The target is a transcriptional repressor from Oscillospiraceae.

Target sequence: MIQRRFSKQRQIIYDMIVNNPVHPTADYIYNFLKGEYPELSLGTVYRNLNVLTEMGLILKITSQSDSEHYDANTSNHYHLMCEECNHIFDLSVPYLDKIEEDAQTNCKHKIKYHSLVFTGVCEHCINEK

Starting minibinder: QQRSEIYYRRFDRLLRWLKRNGFDDLYAEFKEIRDRLRRSGGGLSREAFRIAARALLRRLAQQ

Co-folded model of the target and the binder:
């Protein structure tokens, strides 16, 4: 359908996230790219982020914040959302590979995957007070 | 490591997306790439997955 018209912009957005692993928001991506790509709209950024997420090329990080963050590291890993500065940080805590299997015990629902975002205070914010 | 198998699962998700969206020729092409990689043994690295992902995005941009 319309996806062919947006495929060039999708490549540009994907490459920006891969090359800038700062867990960007849609607004961050838009502001980063709009100078070089003035025809790019925030709505187009959201549309392509949704497609890239559906394709499994990026992860959408949903936290307590109203803004979603995106990550091109699609391996199994966890994040911290700092409630003081609202930035997202990678965590090295071992991935819980068996948690879906454990949850499936005596459960009639089909459990496919989990997501988990820790909330806390990053080391920078701790050291500031 | 689990990372090797995770990237094959990501590749399978890409293939399902292609089929669901009617890209039959690209589906067949990328499925053969995925099958060839799996026959060669070993895991799929993050770098190899990203190379395949970029190749697919470039091909979609040419449509």
């Amino acid at each position: 359908m319309i996806q062919r018209r947006f495929s060039k912009q999708r490549q540009i957005i994907y490459d920006m996230i891969v090359n800038n692993p700062v867990h960007p928001t849609a607004d961050y991506i838009y502001n980063f790219l709009k100078g070089e790509y003035p025809e790019l709209s925030l709505g187009t950024v959201y549309r392509n982020l949704n497609v890239l997420t559906e394709m499994g090329l990026i992860l959408k990080i949903t936290s307590q914040s109203d803004s979603e963050h995106y990550d091109a590291n699609t391996s199994n890993h966890y994040h911290l959302m700092c409630e003081e500065c609202n930035h997202i940080f990678d965590l090295s805590v071992p991935y819980l590979d068996k948690i879906e299997e454990d949850a499936q015990t005596n459960c009639k629902h089909k459990i496919k995957y989990h997501s988990l975002v820790f909330t806390g205070v990053c080391e920078h914010c701790i050291n500031e007070k | 490591q689990q990372r090797s198998e995770i990237y094959y699962r990501r590749f399978d998700r890409l293939l399902r997306w292609l089929k669901r969206n009617g890209f039959d020729d690209l589906y067949a092409e990328f499925k053969e790439i995925r099958d060839r990689l799996r026959r060669s043994g070993g895991g799929l690295s993050r770098e190899a997955f990203r190379i395949a992902a970029r190749a697919l995005l470039r091909r979609l941009a040419q449509q």

All structures and binding outcomes here are computational predictions, and none has been measured.

## Variant 1: Q2S, I6S, Y7Q, R10Q

In the binder's first helix, Gln2 grazed target Asp97, while Ile6, Tyr7 and Arg10 lay against target Asn76, Ser75 and Thr74, respectively. Arg10 also hydrogen-bonded to that threonine's backbone.

Think of this set as a predicted upgrade to binding; it became the current lead. Ser2, Ser6 and Gln7 formed hydrogen bonds along the target's Thr74–Asn76 loop, and Gln10 settled against target Gly56 and Thr74. Smaller polar side chains probably suited this polar loop, though no single mutation could be credited.

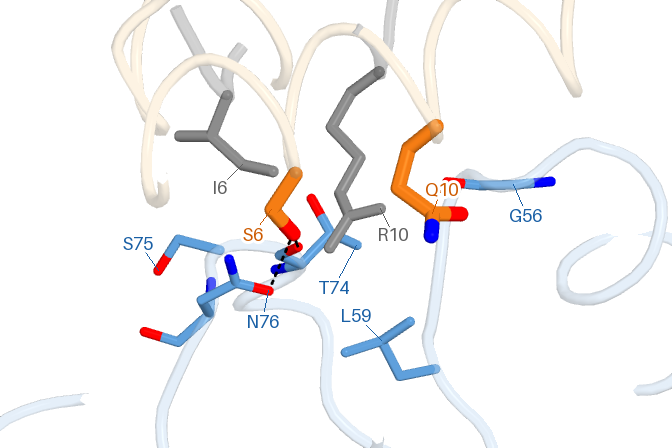
I6S and R10Q near target Gly56, Thr74 and Asn76, with old side chains gray, new ones orange and target residues blue. Here and below, any dashes link polar atoms that lie close in one sampled model; only those that persist from model to model count as bonds in the text.

## Variant 2: L14M, A53R

Binder Leu14 (helix 1) touched target Met55 and Leu57, and binder Ala53 (helix 3) touched target Tyr14 and Leu57.

Introduced into the current lead, the pair was a major setback for predicted binding. No reliable complex emerged. A long, charged arginine may not have fitted alanine's hydrophobic niche.

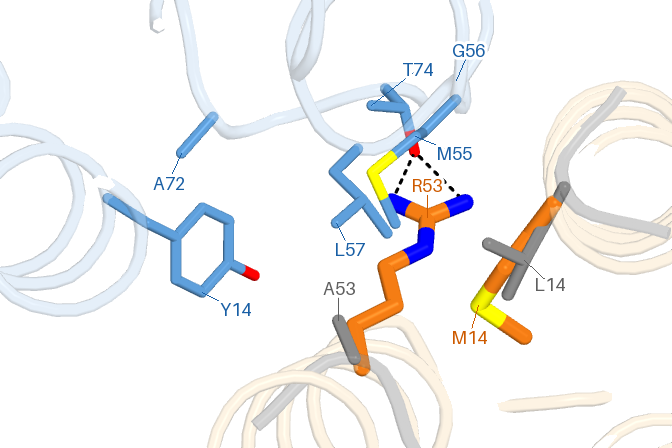
A53R and L14M near target Tyr14, Met55 and Leu57.

## Variant 3: Q7W, Q10R, L57I, L60V

Binder Gln7 and Gln10 both met target Thr74. In helix 3, Leu57 nestled among target Arg10, Gln11, Tyr14, Leu52 and Leu57, while Leu60 skimmed target Ser7 and Met55.

Relative to the current lead, this was predicted to be a far poorer binder, with no dependable placement. Tryptophan may have disrupted the loop's hydrogen bonds, or isoleucine's earlier branch may have fitted the pocket badly.

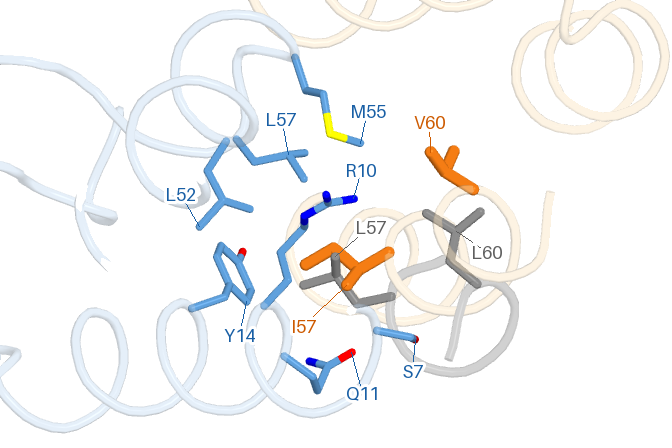
L57I and L60V near target Tyr14, Leu52, Met55 and Leu57.

## Variant 4: R13G, F49Y, R54H, L57W

Binder Arg13 hydrogen-bonded to target Thr53's backbone, Phe49 touched target Leu57, and Arg54 paired with target Asp15. Binder Leu57 filled the pocket beside target Tyr14.

These mutations seemed to leave predicted affinity much lower. The binding mode became uncertain. Glycine tends to destabilize helices, and tryptophan was plausibly too large for the pocket.

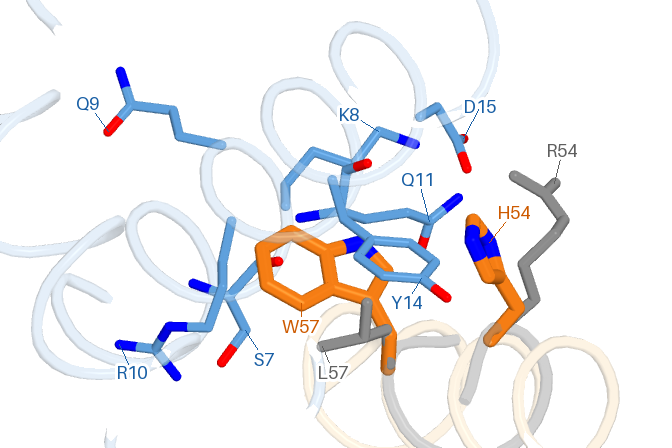
L57W and R54H near target Gln11, Tyr14 and Asp15, with the variant laid onto the earlier design's pose.

## Variant 5: A61R, Q62E

At the end of helix 3, Ala61 touched target Ser7 and made a backbone hydrogen bond to target Arg4, which Gln62 brushed.

Compared with the current lead, computed affinity was lowered. Arg61 lay against target Ser7 and Lys8 without the Arg4 bond, and Glu62 found no lasting partner. Bulk at position 61 may have displaced the helix end.

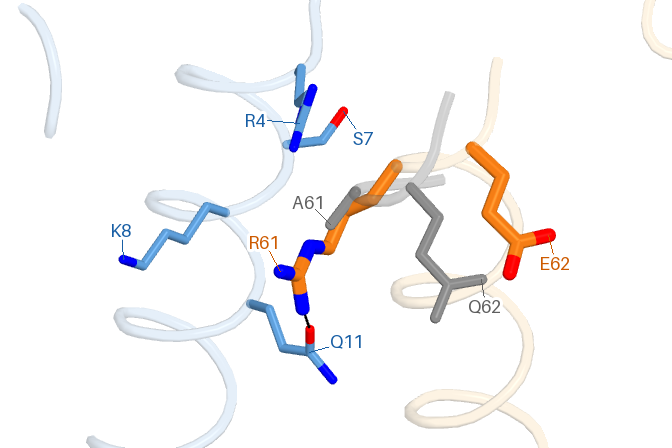
A61R and Q62E near target Arg4, Ser7 and Lys8.

## Variant 6: S2G, R9Q, L57Y

Binder Ser2 and Arg9 hydrogen-bonded to target Asn76, with Arg9 also leaning on target Tyr113. Binder Leu57 occupied its pocket by target Leu52.

This combination amounted to a steep downgrade in modelled binding and gave no trustworthy pose. Tyrosine may have misfitted a leucine-shaped space, although the helix 1 mutations could also have mattered.

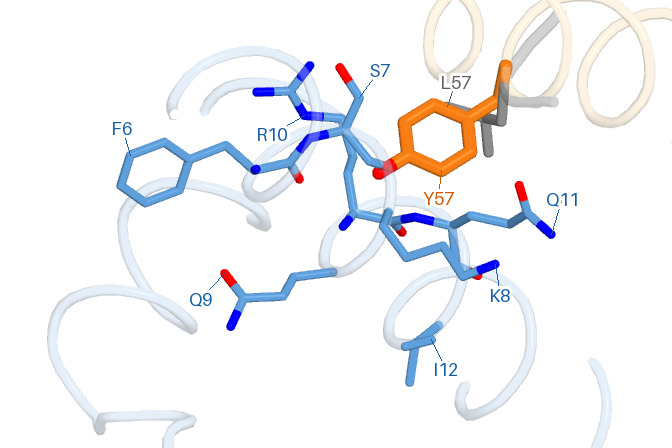
L57Y near target Ser7, Arg10 and Gln11, with the variant laid onto the earlier design's pose.

## Variant 7: R3E, R46N

Binder Arg3 (helix 1) lightly touched target Ser75 and Asn76, and Arg46 (helix 3) rested on target Asn73.

In this binder, the pair was a predicted improvement and became the current lead. Glu3 met target Ser75, while Asn46 hydrogen-bonded to target Thr74 and the Ala72 backbone. Binder Arg50 also bonded to that backbone. Shorter side chains perhaps let the loop sit more comfortably.

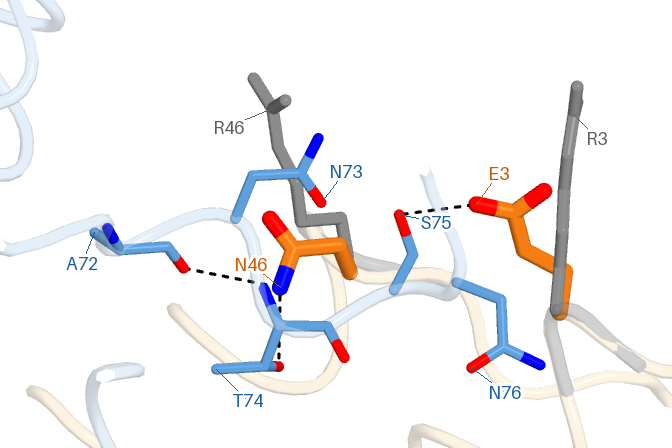
R46N and R3E beside target Ala72 through Asn76.

## Variant 8: L14Y, N46D, L60M

Binder Leu14 contacted target Met55 and Leu57, Asn46 bonded to target Ala72 and Thr74, and Leu60 grazed target Ser7 and Met55.

Against the current lead, the mutations made a much weaker predicted binder that could not be placed with confidence. Tyrosine may have crowded the hydrophobic patch, and aspartate lacks asparagine's side-chain hydrogen-bond donor.

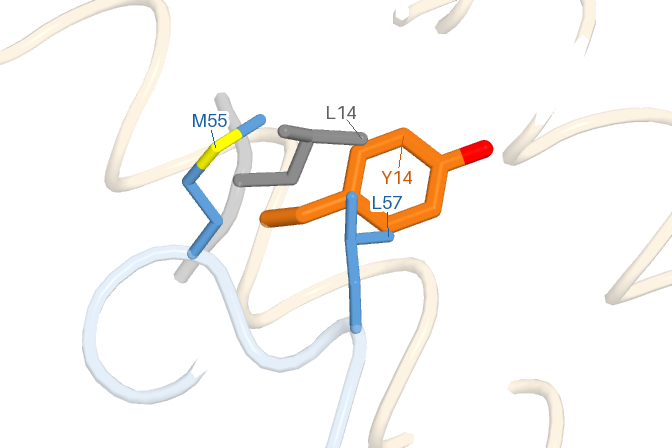
L14Y beside target Met55 and Leu57.

## Variant 9: Q10S, R54V, A61E

Binder Gln10 lay on target Gly56 and Thr74, Arg54 formed a salt bridge with target Asp15, and Ala61 touched target Ser7.

Computed affinity came out far lower. Ser10 bonded to target Thr74 but left Gly56, Val54 met target Tyr14, and Glu61 reached target Ser7 and Lys8. Binder Asn46 lost its Ala72 and Asn73 contacts. Both charges had now accompanied losses at position 61, suggesting a size problem.

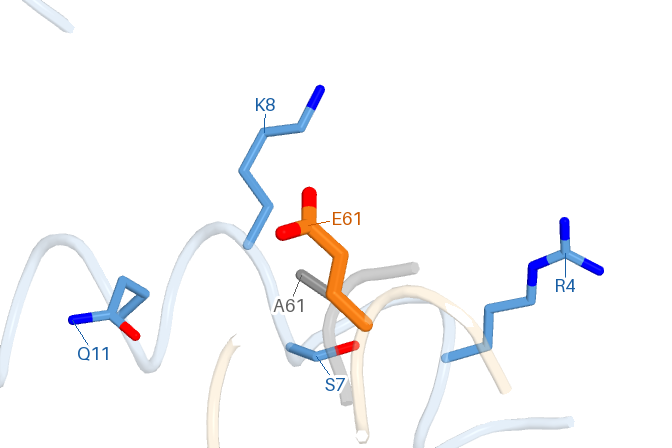
A61E near target Arg4, Ser7 and Lys8.

## Variant 10: Q1S, E5R, R54S

Consider this trio: binder Gln1 and Glu5 had no stable target partner, while Arg54 paired with target Asp15.

Predicted affinity was raised, making this the current lead. Ser1 stayed free, Ser54 only skimmed target Tyr14 and Asp15, and Arg5 formed a salt bridge with target Asp97. Reversing the charge near that aspartate plausibly helped, and the Asp15 bridge appeared dispensable.

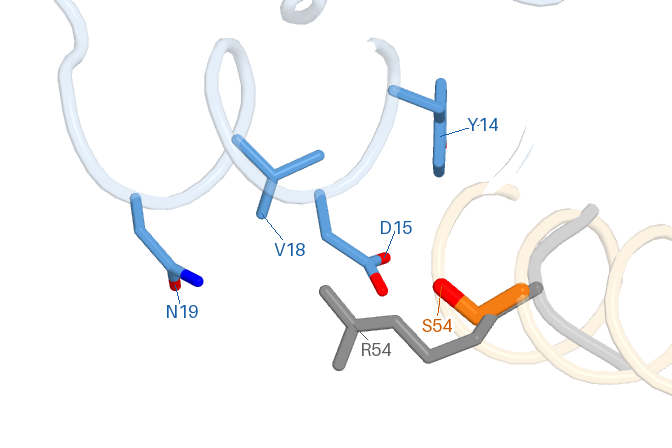
R54S near target Tyr14, Asp15 and Val18.

## Variant 11: A55L, R59K

Neither Ala55 nor Arg59, in binder helix 3, made lasting target contact.

Think of these as neutral for predicted binding; the current lead stayed. The replacements also remained off the interface, which probably explained the tolerance.

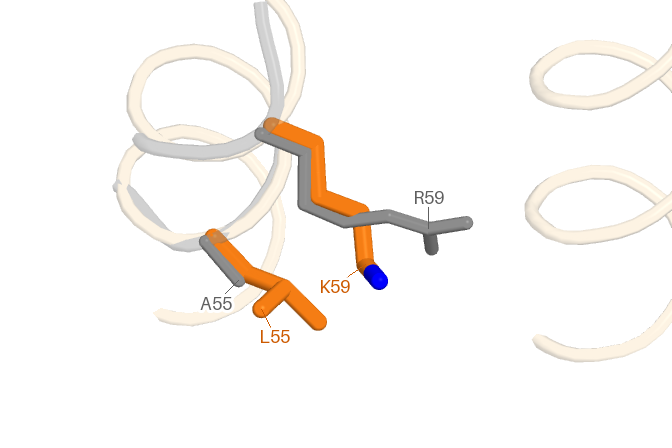
A55L and R59K, with no target residue close enough to draw.

## Variant 12: S6Q, F23Y, R58T, L60A

Binder Ser6 bonded to the backbone of target Thr74 and Asn76. Phe23, in a binder loop, grazed target Gln3; Arg58 touched target Gln11; and Leu60 brushed target Ser7 and Met55.

Introduced together, they were a large predicted setback. Thr58 bonded to target Gln11, while Tyr23 and Ala60 made no lasting contact. Gln6 lost the bond to target Asn76, and binder Arg5 lost its salt bridge. The longer glutamine may have nudged helix 1 out of position.

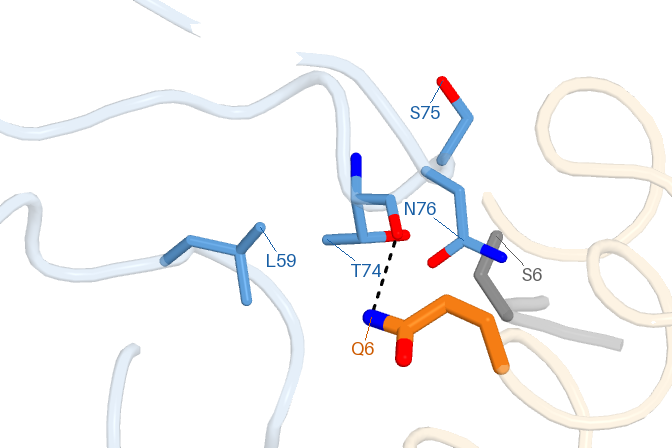
S6Q beside target Thr74, Ser75 and Asn76.

## Variant 13: F23Y, N46L, L56A, R58S

Binder Phe23 and Leu56 grazed target Gln3 and Met55, respectively. Asn46 touched target Asn73 and bonded to Thr74, and Arg58 lay against target Gln11.

Relative to the current lead, this was a better predicted binder, and it took over. Tyr23 still grazed target Gln3, Leu46 kept the Asn73 contact, Ala56 lost contact, and Ser58 made a backbone bond to Gln11. Binder Ser6, Gln7 and Arg50 gained hydrogen bonds to the target loop, so the benefit may have been indirect.

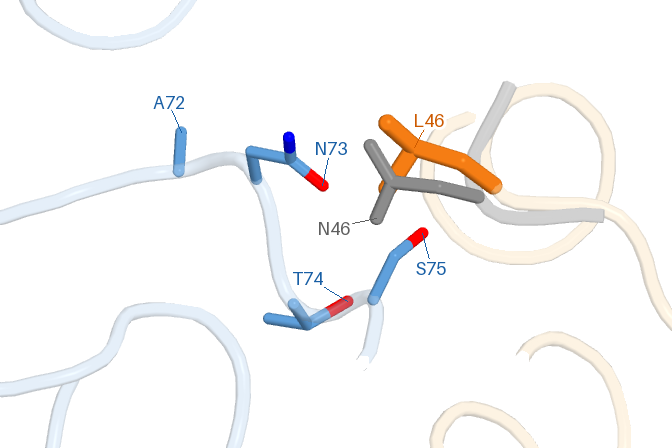
N46L beside target Ala72, Asn73 and Thr74.

## Variant 14: R5K, Q10N, R50K, A53L

Binder Arg5 paired with target Asp97, Gln10 and Arg50 bonded to the backbones of target Gly56 and Ala72, and Ala53 touched target Tyr14 and Leu57.

The set appeared to leave predicted affinity far lower. No credible pose resulted. The conservative swaps may have cost reach or bonding geometry, while leucine possibly overfilled alanine's niche.

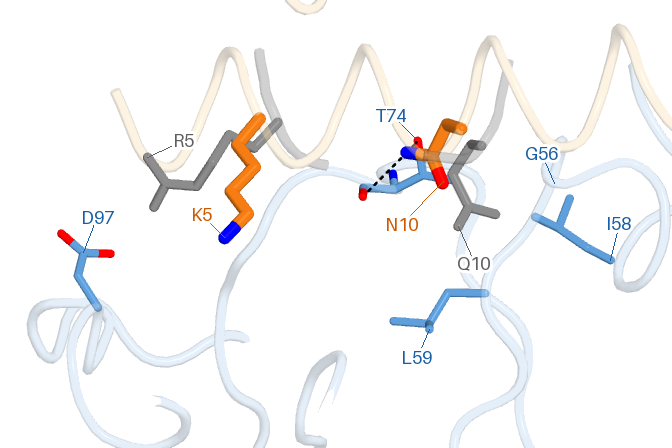
Q10N and R5K near target Gly56, Thr74 and Asp97.

## Variant 15: A48T, Q62A

In helix 3, Ala48 had no target partner, and Gln62 made a backbone hydrogen bond to target Arg4.

Computed affinity was neither appreciably raised nor lowered, so the current lead remained. Neither new residue held a contact, suggesting that this terminal bond contributed little.

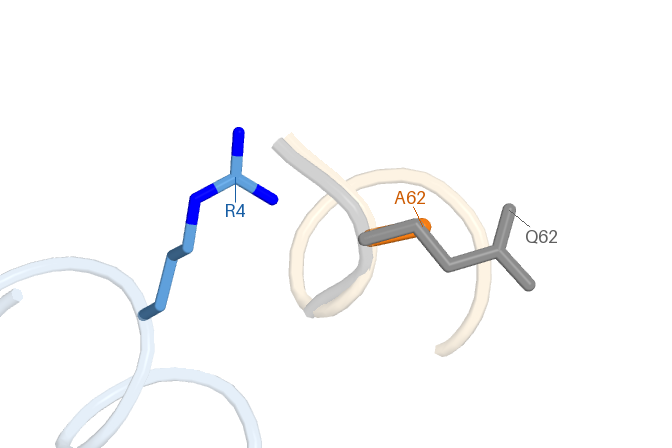
Q62A beside target Arg4.

## Variant 16: R20K, R39A, I51R

Binder Arg20, Arg39 and Ile51, one in each helix, lacked lasting target contacts.

These counted as neutral for modelled binding and were not kept. Only Lys20 found a partner, forming a salt bridge with target Glu54. Such peripheral charge pairs often add little because water competes for them.

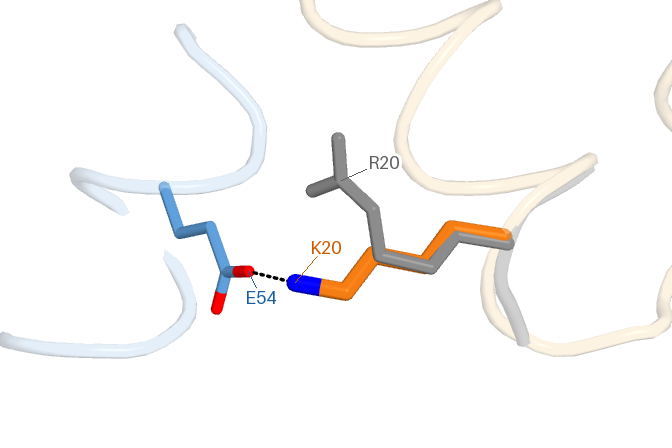
R20K beside target Glu54.

## Variant 17: Q10F, L14Y, R50L

Binder Gln10 and Arg50 bonded to the backbones of target Gly56 and Ala72, while Leu14 touched target Met55 and Leu57.

In the current lead, these were a severe setback for predicted binding, leaving the pose unresolved. Phenylalanine and leucine side chains cannot supply those hydrogen bonds, and Tyr14 may again have crowded the binder's hydrophobic face.

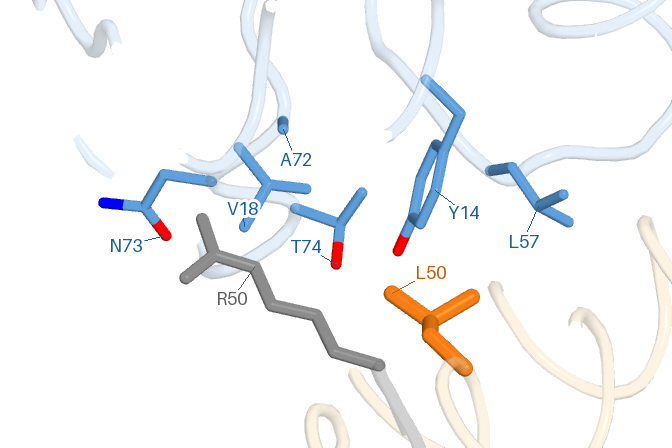
R50L near target Val18, Ala72 and Asn73, with the variant laid onto the earlier design's pose.

## Variant 18: R9A, Q10I, Y23R

Binder Arg9 engaged target Asn76 and Tyr113, Gln10 bonded to target Gly56, and Tyr23 skimmed target Gln3.

Next to the current lead, this was a far poorer predicted binder. Ala9 and Arg23 held no contacts, and Ile10 touched target Gly56 and Thr74 without hydrogen bonding. Binder Ser2 and Arg5 also lost their polar links, suggesting that helix 1's contacts depended on one another.

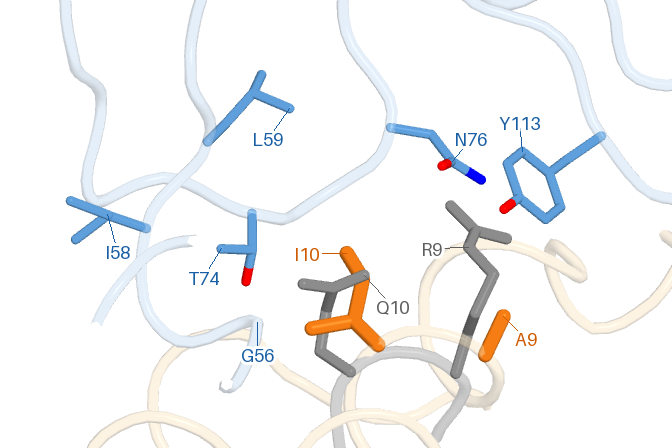
Q10I and R9A near target Gly56, Thr74, Asn76 and Tyr113.

## Variant 19: S6Y, R9M, L46R

Binder Ser6 bonded to target Thr74 and Asn76, Arg9 engaged target Asn76 and Tyr113, and Leu46 touched target Asn73.

Predicted affinity ended up lower. Tyr6 spread across the target loop and Tyr113, Met9 kept the Tyr113 contact, and Arg46 bonded to target Asn73. However, binder positions 2, 6 and 9 all lost their bonds to Asn76, and the added surface contact apparently did not compensate.

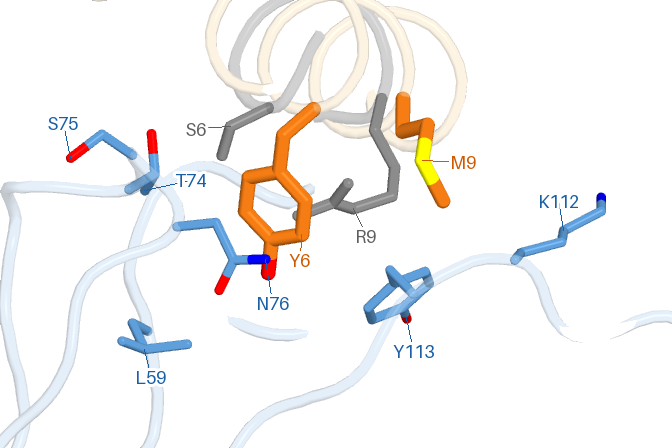
S6Y and R9M near target Thr74, Asn76 and Tyr113.

## What the predictions favor

Variant 13 was the best overall, carrying forward the mutations of variants 1, 7 and 10. Its interface was confidently modelled, and its predicted binding was far better than the start's.

Final sequence: SSESRSQYRQFDRLLRWLKRNGYDDLYAEFKEIRDRLRRSGGGLSLEAFRIAASAALSRLAQQ

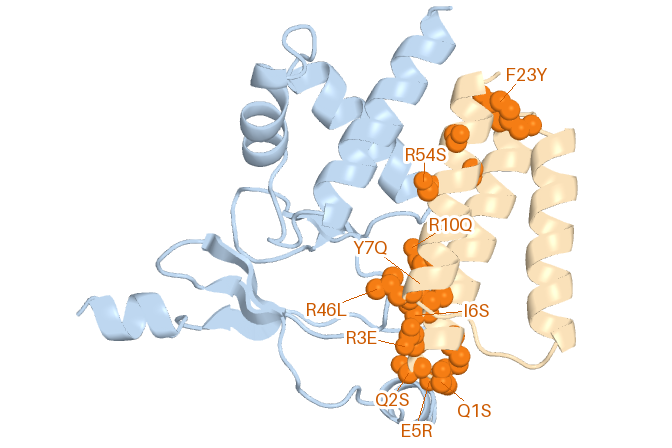
The final complex, with the target pale blue, the binder pale orange and side chains that differ from the start as orange spheres.

The predictions favored polar side chains along one face of binder helix 1: small serines at 2 and 6, Gln7 and Arg9 for the target's Thr74–Asn76 loop, Gln10 for target Gly56, and Arg5 opposite target Asp97. Binder Arg13 and Arg50 added bonds to the target backbone.

They also favored close hydrophobic packing around target Tyr14, Met55 and Leu57, supplied by binder Leu14, Trp17, Phe49, Ala53 and Leu57. Every variant that altered binder position 14, 53 or 57 was predicted to bind far worse, although mutations always came in groups, so individual blame remained an inference.

On this evidence, avoid reshaping those leucines, adding bulk at binder positions 6, 53 or 61, or stripping hydrogen-bonding groups from 9 and 10. Extra peripheral contacts offered little predicted benefit compared with keeping the polar network and hydrophobic patch intact.